# A minibinder for mannose-1-phosphate guanylyltransferase

Target, the enzyme from Halobacteria (possibly a single domain of it): MTHISTADLVDQLEQGTTNYLEVLSKDALSVELARYPNPEAKTAHKTDELYFIISGSGMVHVEDERYAVDEGDVIYVEQGSEHEFFDIEDKITALVVFASAEDTVLGHGL

Starting binder, 68 residues: MSIREELRELERRREQLRRLFYYYIDQFLENGGNEDLAFEYMEAVIETSEQMAEVRREIRRLERELAQ

Predicted structure:
């Protein structure tokens, strides 16, 4: 793949049968494009996560805290925190960035 | 400037920020192999998101004023 665009990835997700696509996986981070609701989504991960909201609206809880979700939001979820999107108006599409082993991008004191 | 004129300007800014948001995400994805550059684009996405949130708050404030 010589060019990556969010629009092309959204089209691929729409054409497929899953609720997520792996976009890239590097030493410092992994990225997927995901659609919610997603029954297979994990509610807590061993890494820090950033959600870049591409489209859609609804709510998210992170532990006991609740936040509104709108297009253009960035949501940070600390590793191990329970989280889930809910009250979704149709669907939420998000780019999800995971800090992989080493945590060089998200977990650094940069 | 009238409230309606301010709203039109804020709506134009919102659309400009929306385009930047996707542009920086696309740049982040294209540069995932260069950690320093990917980090810079991720920061740009976050900064753009914060500006988008501010514009949304201002739009809602002005819309409430019009409804009064």
């Amino acid at each position: 793949m010589t060019h990556i665009s969010t629009a092309d990835l959204v089209d691929q997700l729409e054409q497929g049968t899953t609720n997520y696509l792996e976009v890239l996986s590097k030493d410092a981070l992994s990225v997927e494009l995901a659609r919610y609701p997603n029954p297979e989504a994990k509610t807590a991960h061993k890494t820090d996560e950033l959600y870049f909201i591409i489209s859609g609206s609804g709510m998210v809880h992170v532990e006991d805290e609740r936040y509104a979700v709108d297009e253009g939001d960035v949501i940070y979820v600390e590793q191990g925190s329970e989280h889930e999107f809910f009250d979704i108006e149709d669907k939420i599409t998000a780019l999800v960035v995971f800090a992989s082993a080493e945590d060089t991008v998200l977990g650094h004191g940069l | 400037m009238s409230i309606r004129e301010e709203l039109r300007e804020l709506e134009r800014r919102r659309e400009q920020l929306r385009r930047l948001f996707y542009y920086y995400i696309d740049q982040f994805l294209e540069n995932g192999g260069n950690e320093d550059l990917a980090f810079e684009y991720m920061e740009a996405v976050i900064e753009t998101s914060e500006q988008m949130a501010e514009v949304r708050r201002e739009i809602r404030r002005l819309e409430r004023e019009l409804a009064q």

The site is a largely hydrophobic strand surface around target Phe52, Ile54 and Val74, flanked by the target's N-terminal segment and its acidic Asp70, Glu71 and Asp73. The binder covers it with two helices.

Every structure and outcome here comes from computation, so effects on binding are informed guesses, not measurements. Each trial changes the binder and is compared with the reference, the best design up to that point.

## Helix 1 and the target's N-terminus

Trial 1: what happens with Asp26 to His and Gly33 to Glu?

Prediction: Binding is much weaker, and the binder cannot be placed reliably. Asp26 hydrogen-bonds to the side chain and backbone of target Thr6, which a bulkier histidine may not manage. Loop residue Gly33 has no stable target contact, but could share the blame.

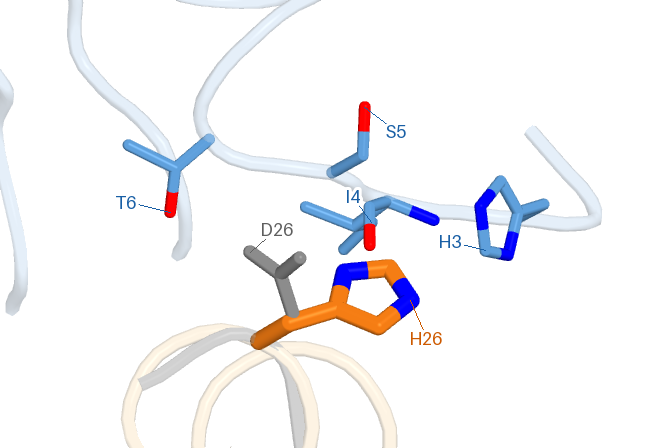
Asp26 to His overlaid on the reference pose near target Ser5 and Thr6, with the old side chain gray, the new one orange and target residues blue. These views use one predicted model apiece and draw its polar contacts as dashes; some don't hold up in repeat predictions, and the text doesn't count them.

Trial 2: what about Asp26 to Val alone?

Prediction: The variant underperforms badly in silico, again without a dependable pose. Valine's side chain cannot hydrogen-bond, so aspartate's polar hold on target Thr6 probably matters.

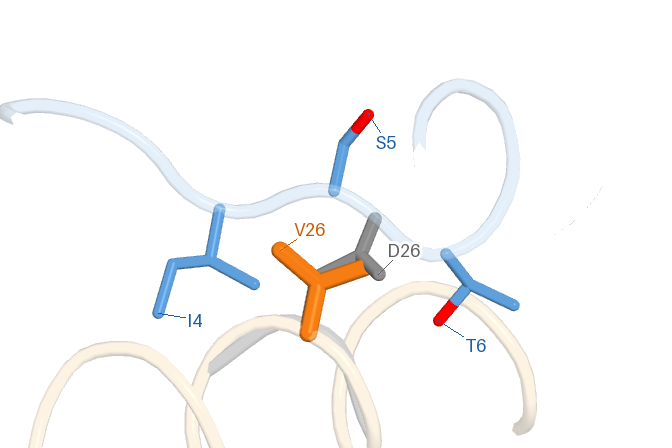
Asp26 to Val overlaid on the reference pose beside target Ile4, Ser5 and Thr6.

## Helix 2 and the rim

Trial 3: how does Ile46 to His fare?

Prediction: Binding is about the same, and the reference stays. Histidine gives up isoleucine's contact with target Val74, which binder Phe21 picks up, perhaps in compensation. Binder Tyr22 also loses its hydrogen bonds to target Ile54 and Glu71.

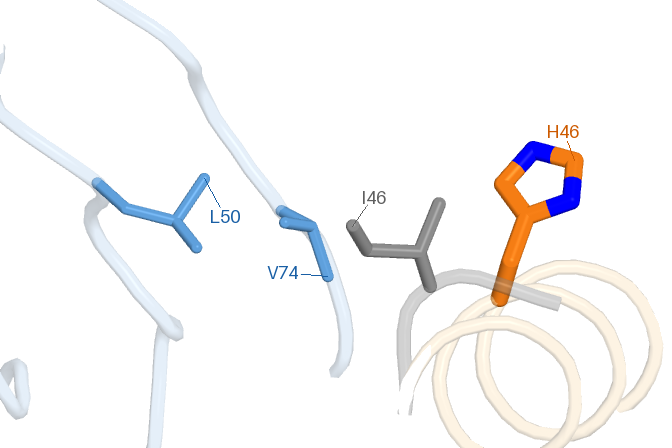
Ile46 to His with target Leu50 and Val74.

Trial 4: what does Glu35 to Val do?

Prediction: It underperforms in silico. Glu35, in helix 2, only grazes target Ala28 and Thr104, and valine makes no lasting contact. So small a difference in contacts does not explain the loss.

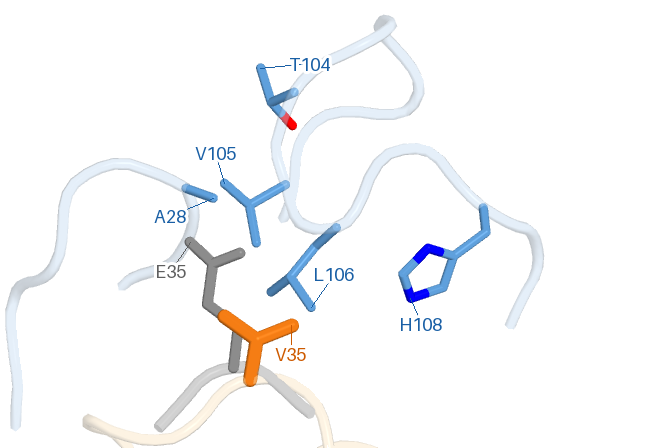
Glu35 to Val with target Ala28, Thr104 and Val105.

Trial 5: and Glu30 to Lys, on helix 1?

Prediction: Binding is weaker. Glutamate hydrogen-bonds to target His3, whereas lysine merely rests against it, and binder Leu29 loses touch with target Ile4. A hydrogen-bond acceptor may suit this edge better than a positive charge.

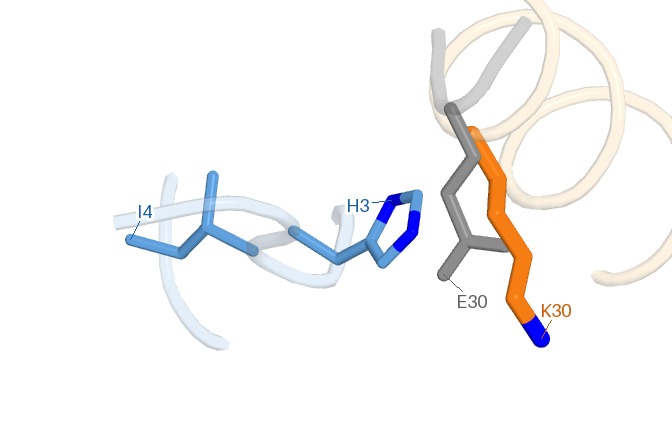
Glu30 to Lys beside target His3 and Ile4.

## The strand surface and its borders

Trial 6: what follows from Arg18 to Glu with Phe39 to Ser?

Prediction: Binding is far weaker, with no trustworthy pose. Arg18, in helix 1, forms a salt bridge with target Glu71, which a glutamate would probably repel. Phe39, in helix 2, only brushes target Val105. The two effects cannot be separated.

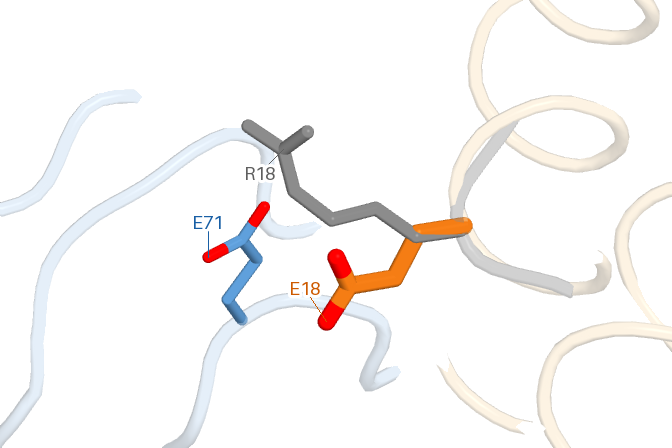
Arg18 to Glu overlaid on the reference pose near target Glu71.

Trial 7: what if Phe21 to Leu is paired with Ile25 to Phe?

Prediction: The pair underperforms by a wide margin in silico, leaving the pose uncertain. Both original helix 1 residues lie against target Phe52, and Phe21 also meets target Gly72. Moving the aromatic ring one turn along may leave a gap at one position and crowd the other.

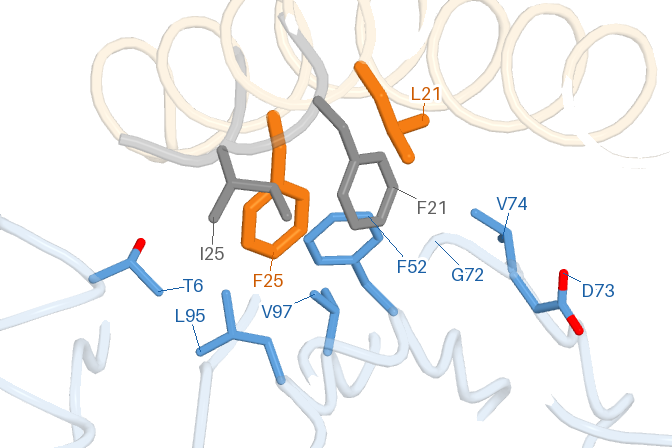
Phe21 to Leu and Ile25 to Phe around target Phe52 and Gly72.

Trial 8: how about Phe21 to Thr with Glu35 to Met?

Prediction: Binding is much weaker, and no convincing pose emerges. Threonine is probably too small and polar to cover target Phe52 and Gly72 as Phe21 does. Yet replacing the peripheral Glu35 was costly by itself in trial 4, so either change could contribute.

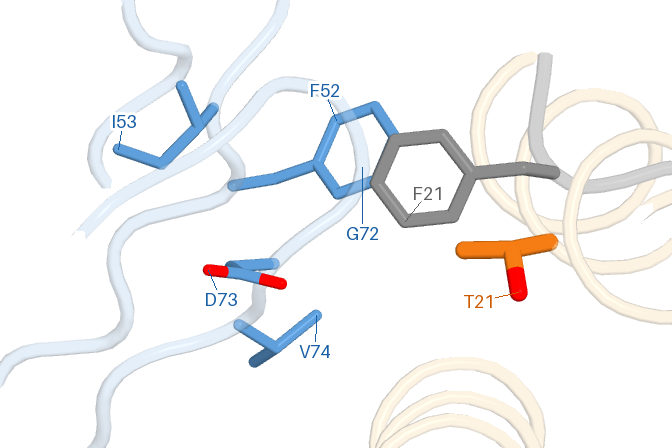
Phe21 to Thr near target Phe52, Gly72 and Val74.

Trial 9: what does Tyr22 to His bring?

Prediction: It outperforms the reference in silico and replaces it. Histidine keeps the contact with target Ile54 and the hydrogen bond to target Glu71, but loses tyrosine's bond to the Ile54 backbone. Binder Ile25 now reaches target Ile54 too, suggesting that the smaller ring lets helix 1 settle more snugly.

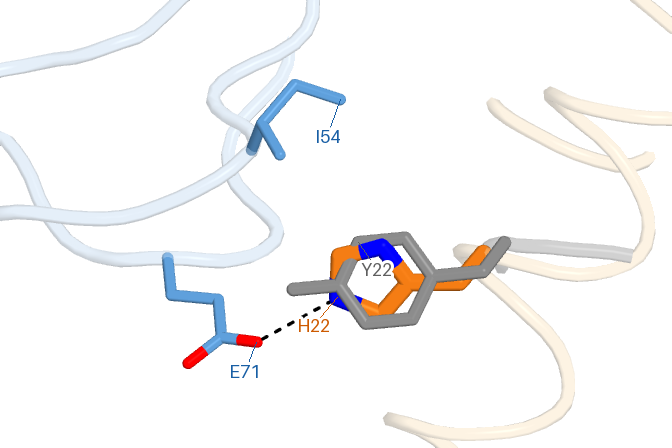
Tyr22 to His with target Ile54 and Glu71.

## The connecting loop and the flanks

Trial 10: what comes of Glu30 to Phe with Met52 to Lys?

Prediction: Binding is much weaker. Phenylalanine touches target His3 without glutamate's hydrogen bond, echoing trial 5. In helix 2, lysine keeps methionine's contact with target Gly72 but brings a charge to it. Either could be responsible.

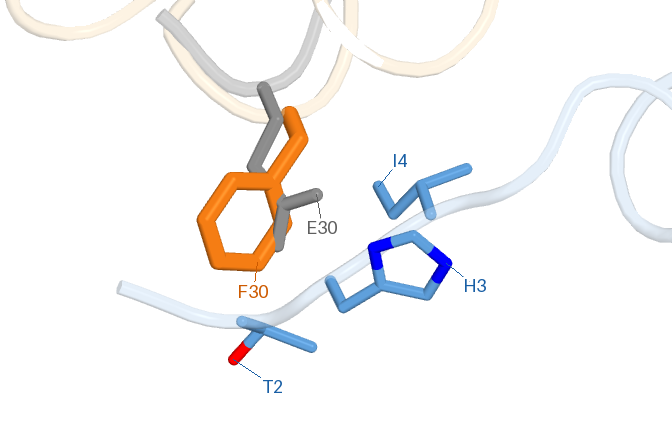
Glu30 to Phe beside target Thr2, His3 and Ile4.

Trial 11: what is the effect of Gly32 to Leu?

Prediction: Binding is stronger, making this the new reference. The loop glycine hardly reaches target Leu24 and Lys26, while leucine nestles against target Leu24 and Val31. Covering this extra hydrophobic patch is the likely benefit.

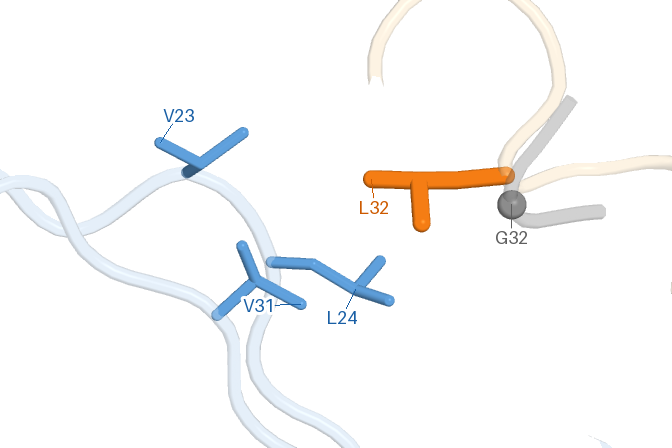
Gly32 to Leu with target Val23, Leu24 and Val31.

Trial 12: how do Met42 to Thr and Arg56 to Lys perform together?

Prediction: They outperform the reference in silico, and both are carried forward. In helix 2, Met42 lies against target Leu50 and Leu106, while threonine makes only glancing contacts. Lysine keeps arginine's salt bridge to target Asp73, adding another to target Asp70 and a hydrogen bond to the target's Glu71 backbone. Binder Ile46 also gains target Leu110. Better charge pairing is a plausible cause, though neither change is tested alone.

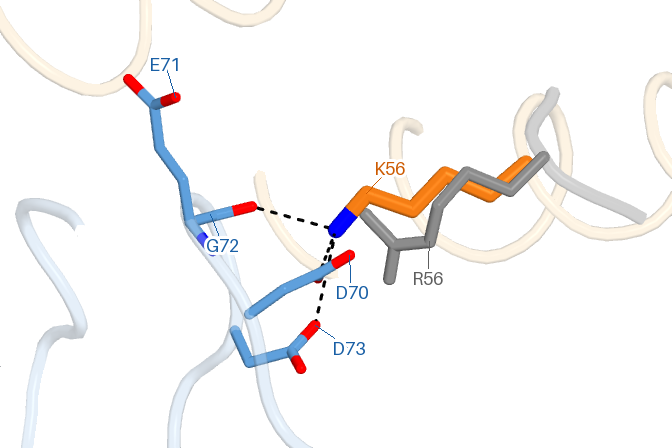
Arg56 to Lys among target Asp70, Glu71 and Asp73.

Trial 13: where does Glu30 to Asn lead?

Prediction: Binding is essentially unchanged, so the reference keeps Glu30. Asparagine trades the hydrogen bond with target His3 for one to the backbone of target Ile4. Set beside lysine and phenylalanine, this suggests that hydrogen bonding matters here more than negative charge.

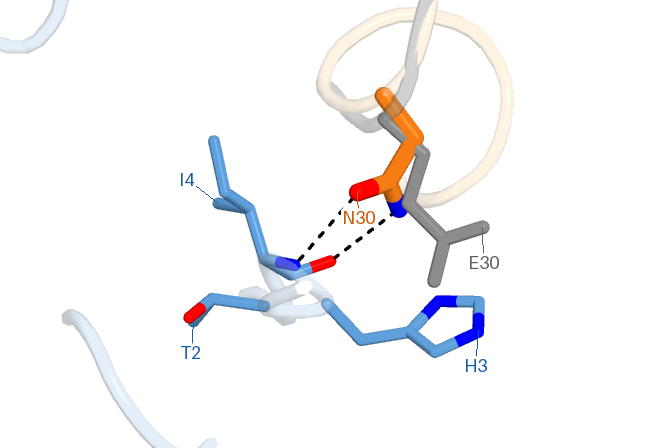
Glu30 to Asn beside target His3 and Ile4.

Trial 14: and Arg18 to Leu?

Prediction: It performs on a par with the reference in silico and is not kept. Leucine still touches target Glu71 but forms no salt bridge. That bridge therefore seems dispensable, and trial 6 may instead reflect repulsion or the loss of binder Phe39.

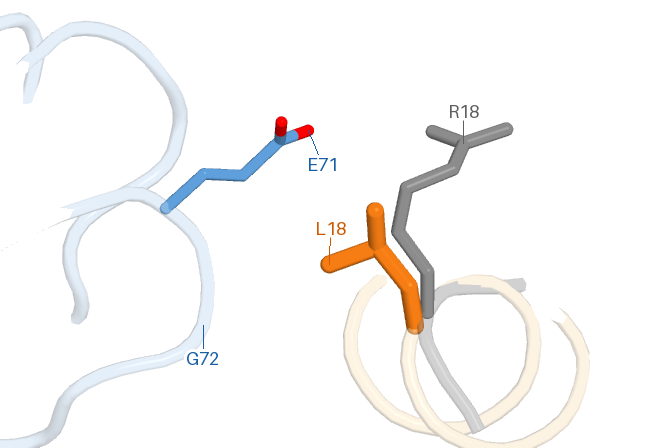
Arg18 to Leu near target Glu71 and Gly72.

## Across both helices

Trial 15: what results from Ile25 to Val, Glu30 to Asn, Ala38 to Val and Phe39 to Gln?

Prediction: Binding is stronger, and this becomes the reference. Val25 keeps target Phe52 but lets go of target Ile54, while binder Phe28 regains a contact with target Phe52 lost in trial 12. Asn30 again bonds to the target's Ile4 backbone. Position 38 stays off the target, and Gln39 only skims target Val105, where Phe39 had come to lie against both it and target His108. Asn30 alone made no clear difference, and no single change can be credited.

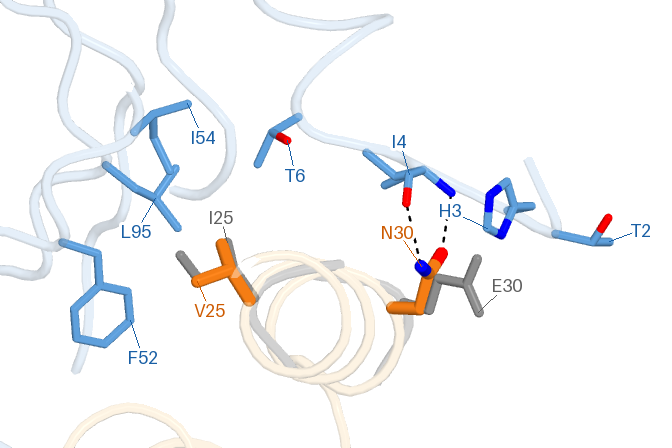
Ile25 to Val and Glu30 to Asn with target His3, Ile4, Phe52 and Ile54.

Trial 16: what about Phe28 to Asp, Val38 to Glu, Val45 to Met and Ile46 to Met?

Prediction: This set underperforms severely in silico and has no reliable pose. Phe28 sits among target Val31, Phe52, Leu95 and Val97, where burying a charge would probably be costly. The other changes may contribute, since Val45 touches target Phe52 and Ile46 target Leu110, although Val38 makes no steady contact.

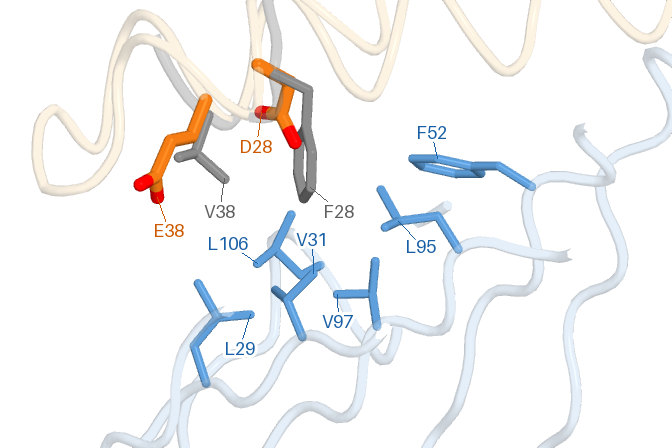
Phe28 to Asp and Val38 to Glu overlaid on the reference pose, with target Val31, Phe52, Leu95, Val97 and Leu106.

## What this target wants

The best design overall comes from trial 15 and retains the changes from trials 9, 11 and 12. It far outperforms the start in silico, and its interface is modelled with confidence.

Final binder: MSIREELRELERRREQLRRLFHYYVDQFLNNLGNEDLVQEYTEAVIETSEQMAEVKREIRRLERELAQ

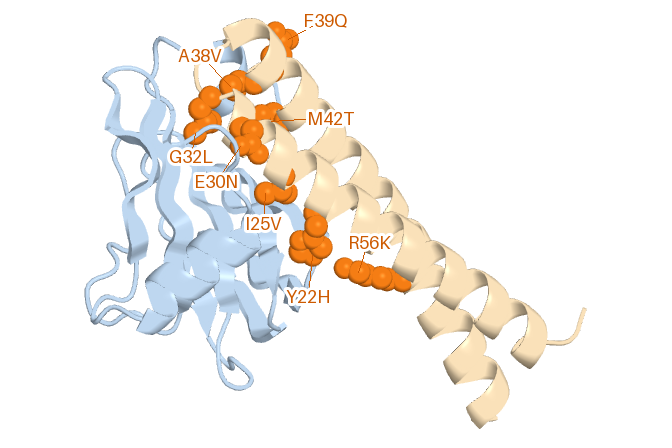
The final complex, with the target pale blue, the binder pale orange and side chains that differ from the start as orange spheres.

The predictions favor a hydrophobic center, with binder Phe21, Val25, Phe28 and Val45 around target Phe52, Leu29 against the target's N-terminal segment, and Leu32 extending the cover to target Leu24 and Val31.

Around that center, they favor well-placed polar groups: binder Asp26 at target Thr6, Asn or Glu at binder position 30, and His over Tyr at position 22. Binder Ser49 bonds to the backbone of target Gly72 and Val74, though it is never varied. Binder Lys56 suits the acidic patch, but is tested only alongside Thr42. Binder positions 18 and 46 tolerate Leu and His, respectively.

The predictions argue against Val at binder positions 26 and 35, and Lys at 30. On the less certain evidence of combined changes, they also discourage replacing binder Phe21, burying a charge at position 28, or facing target Glu71 with another acid.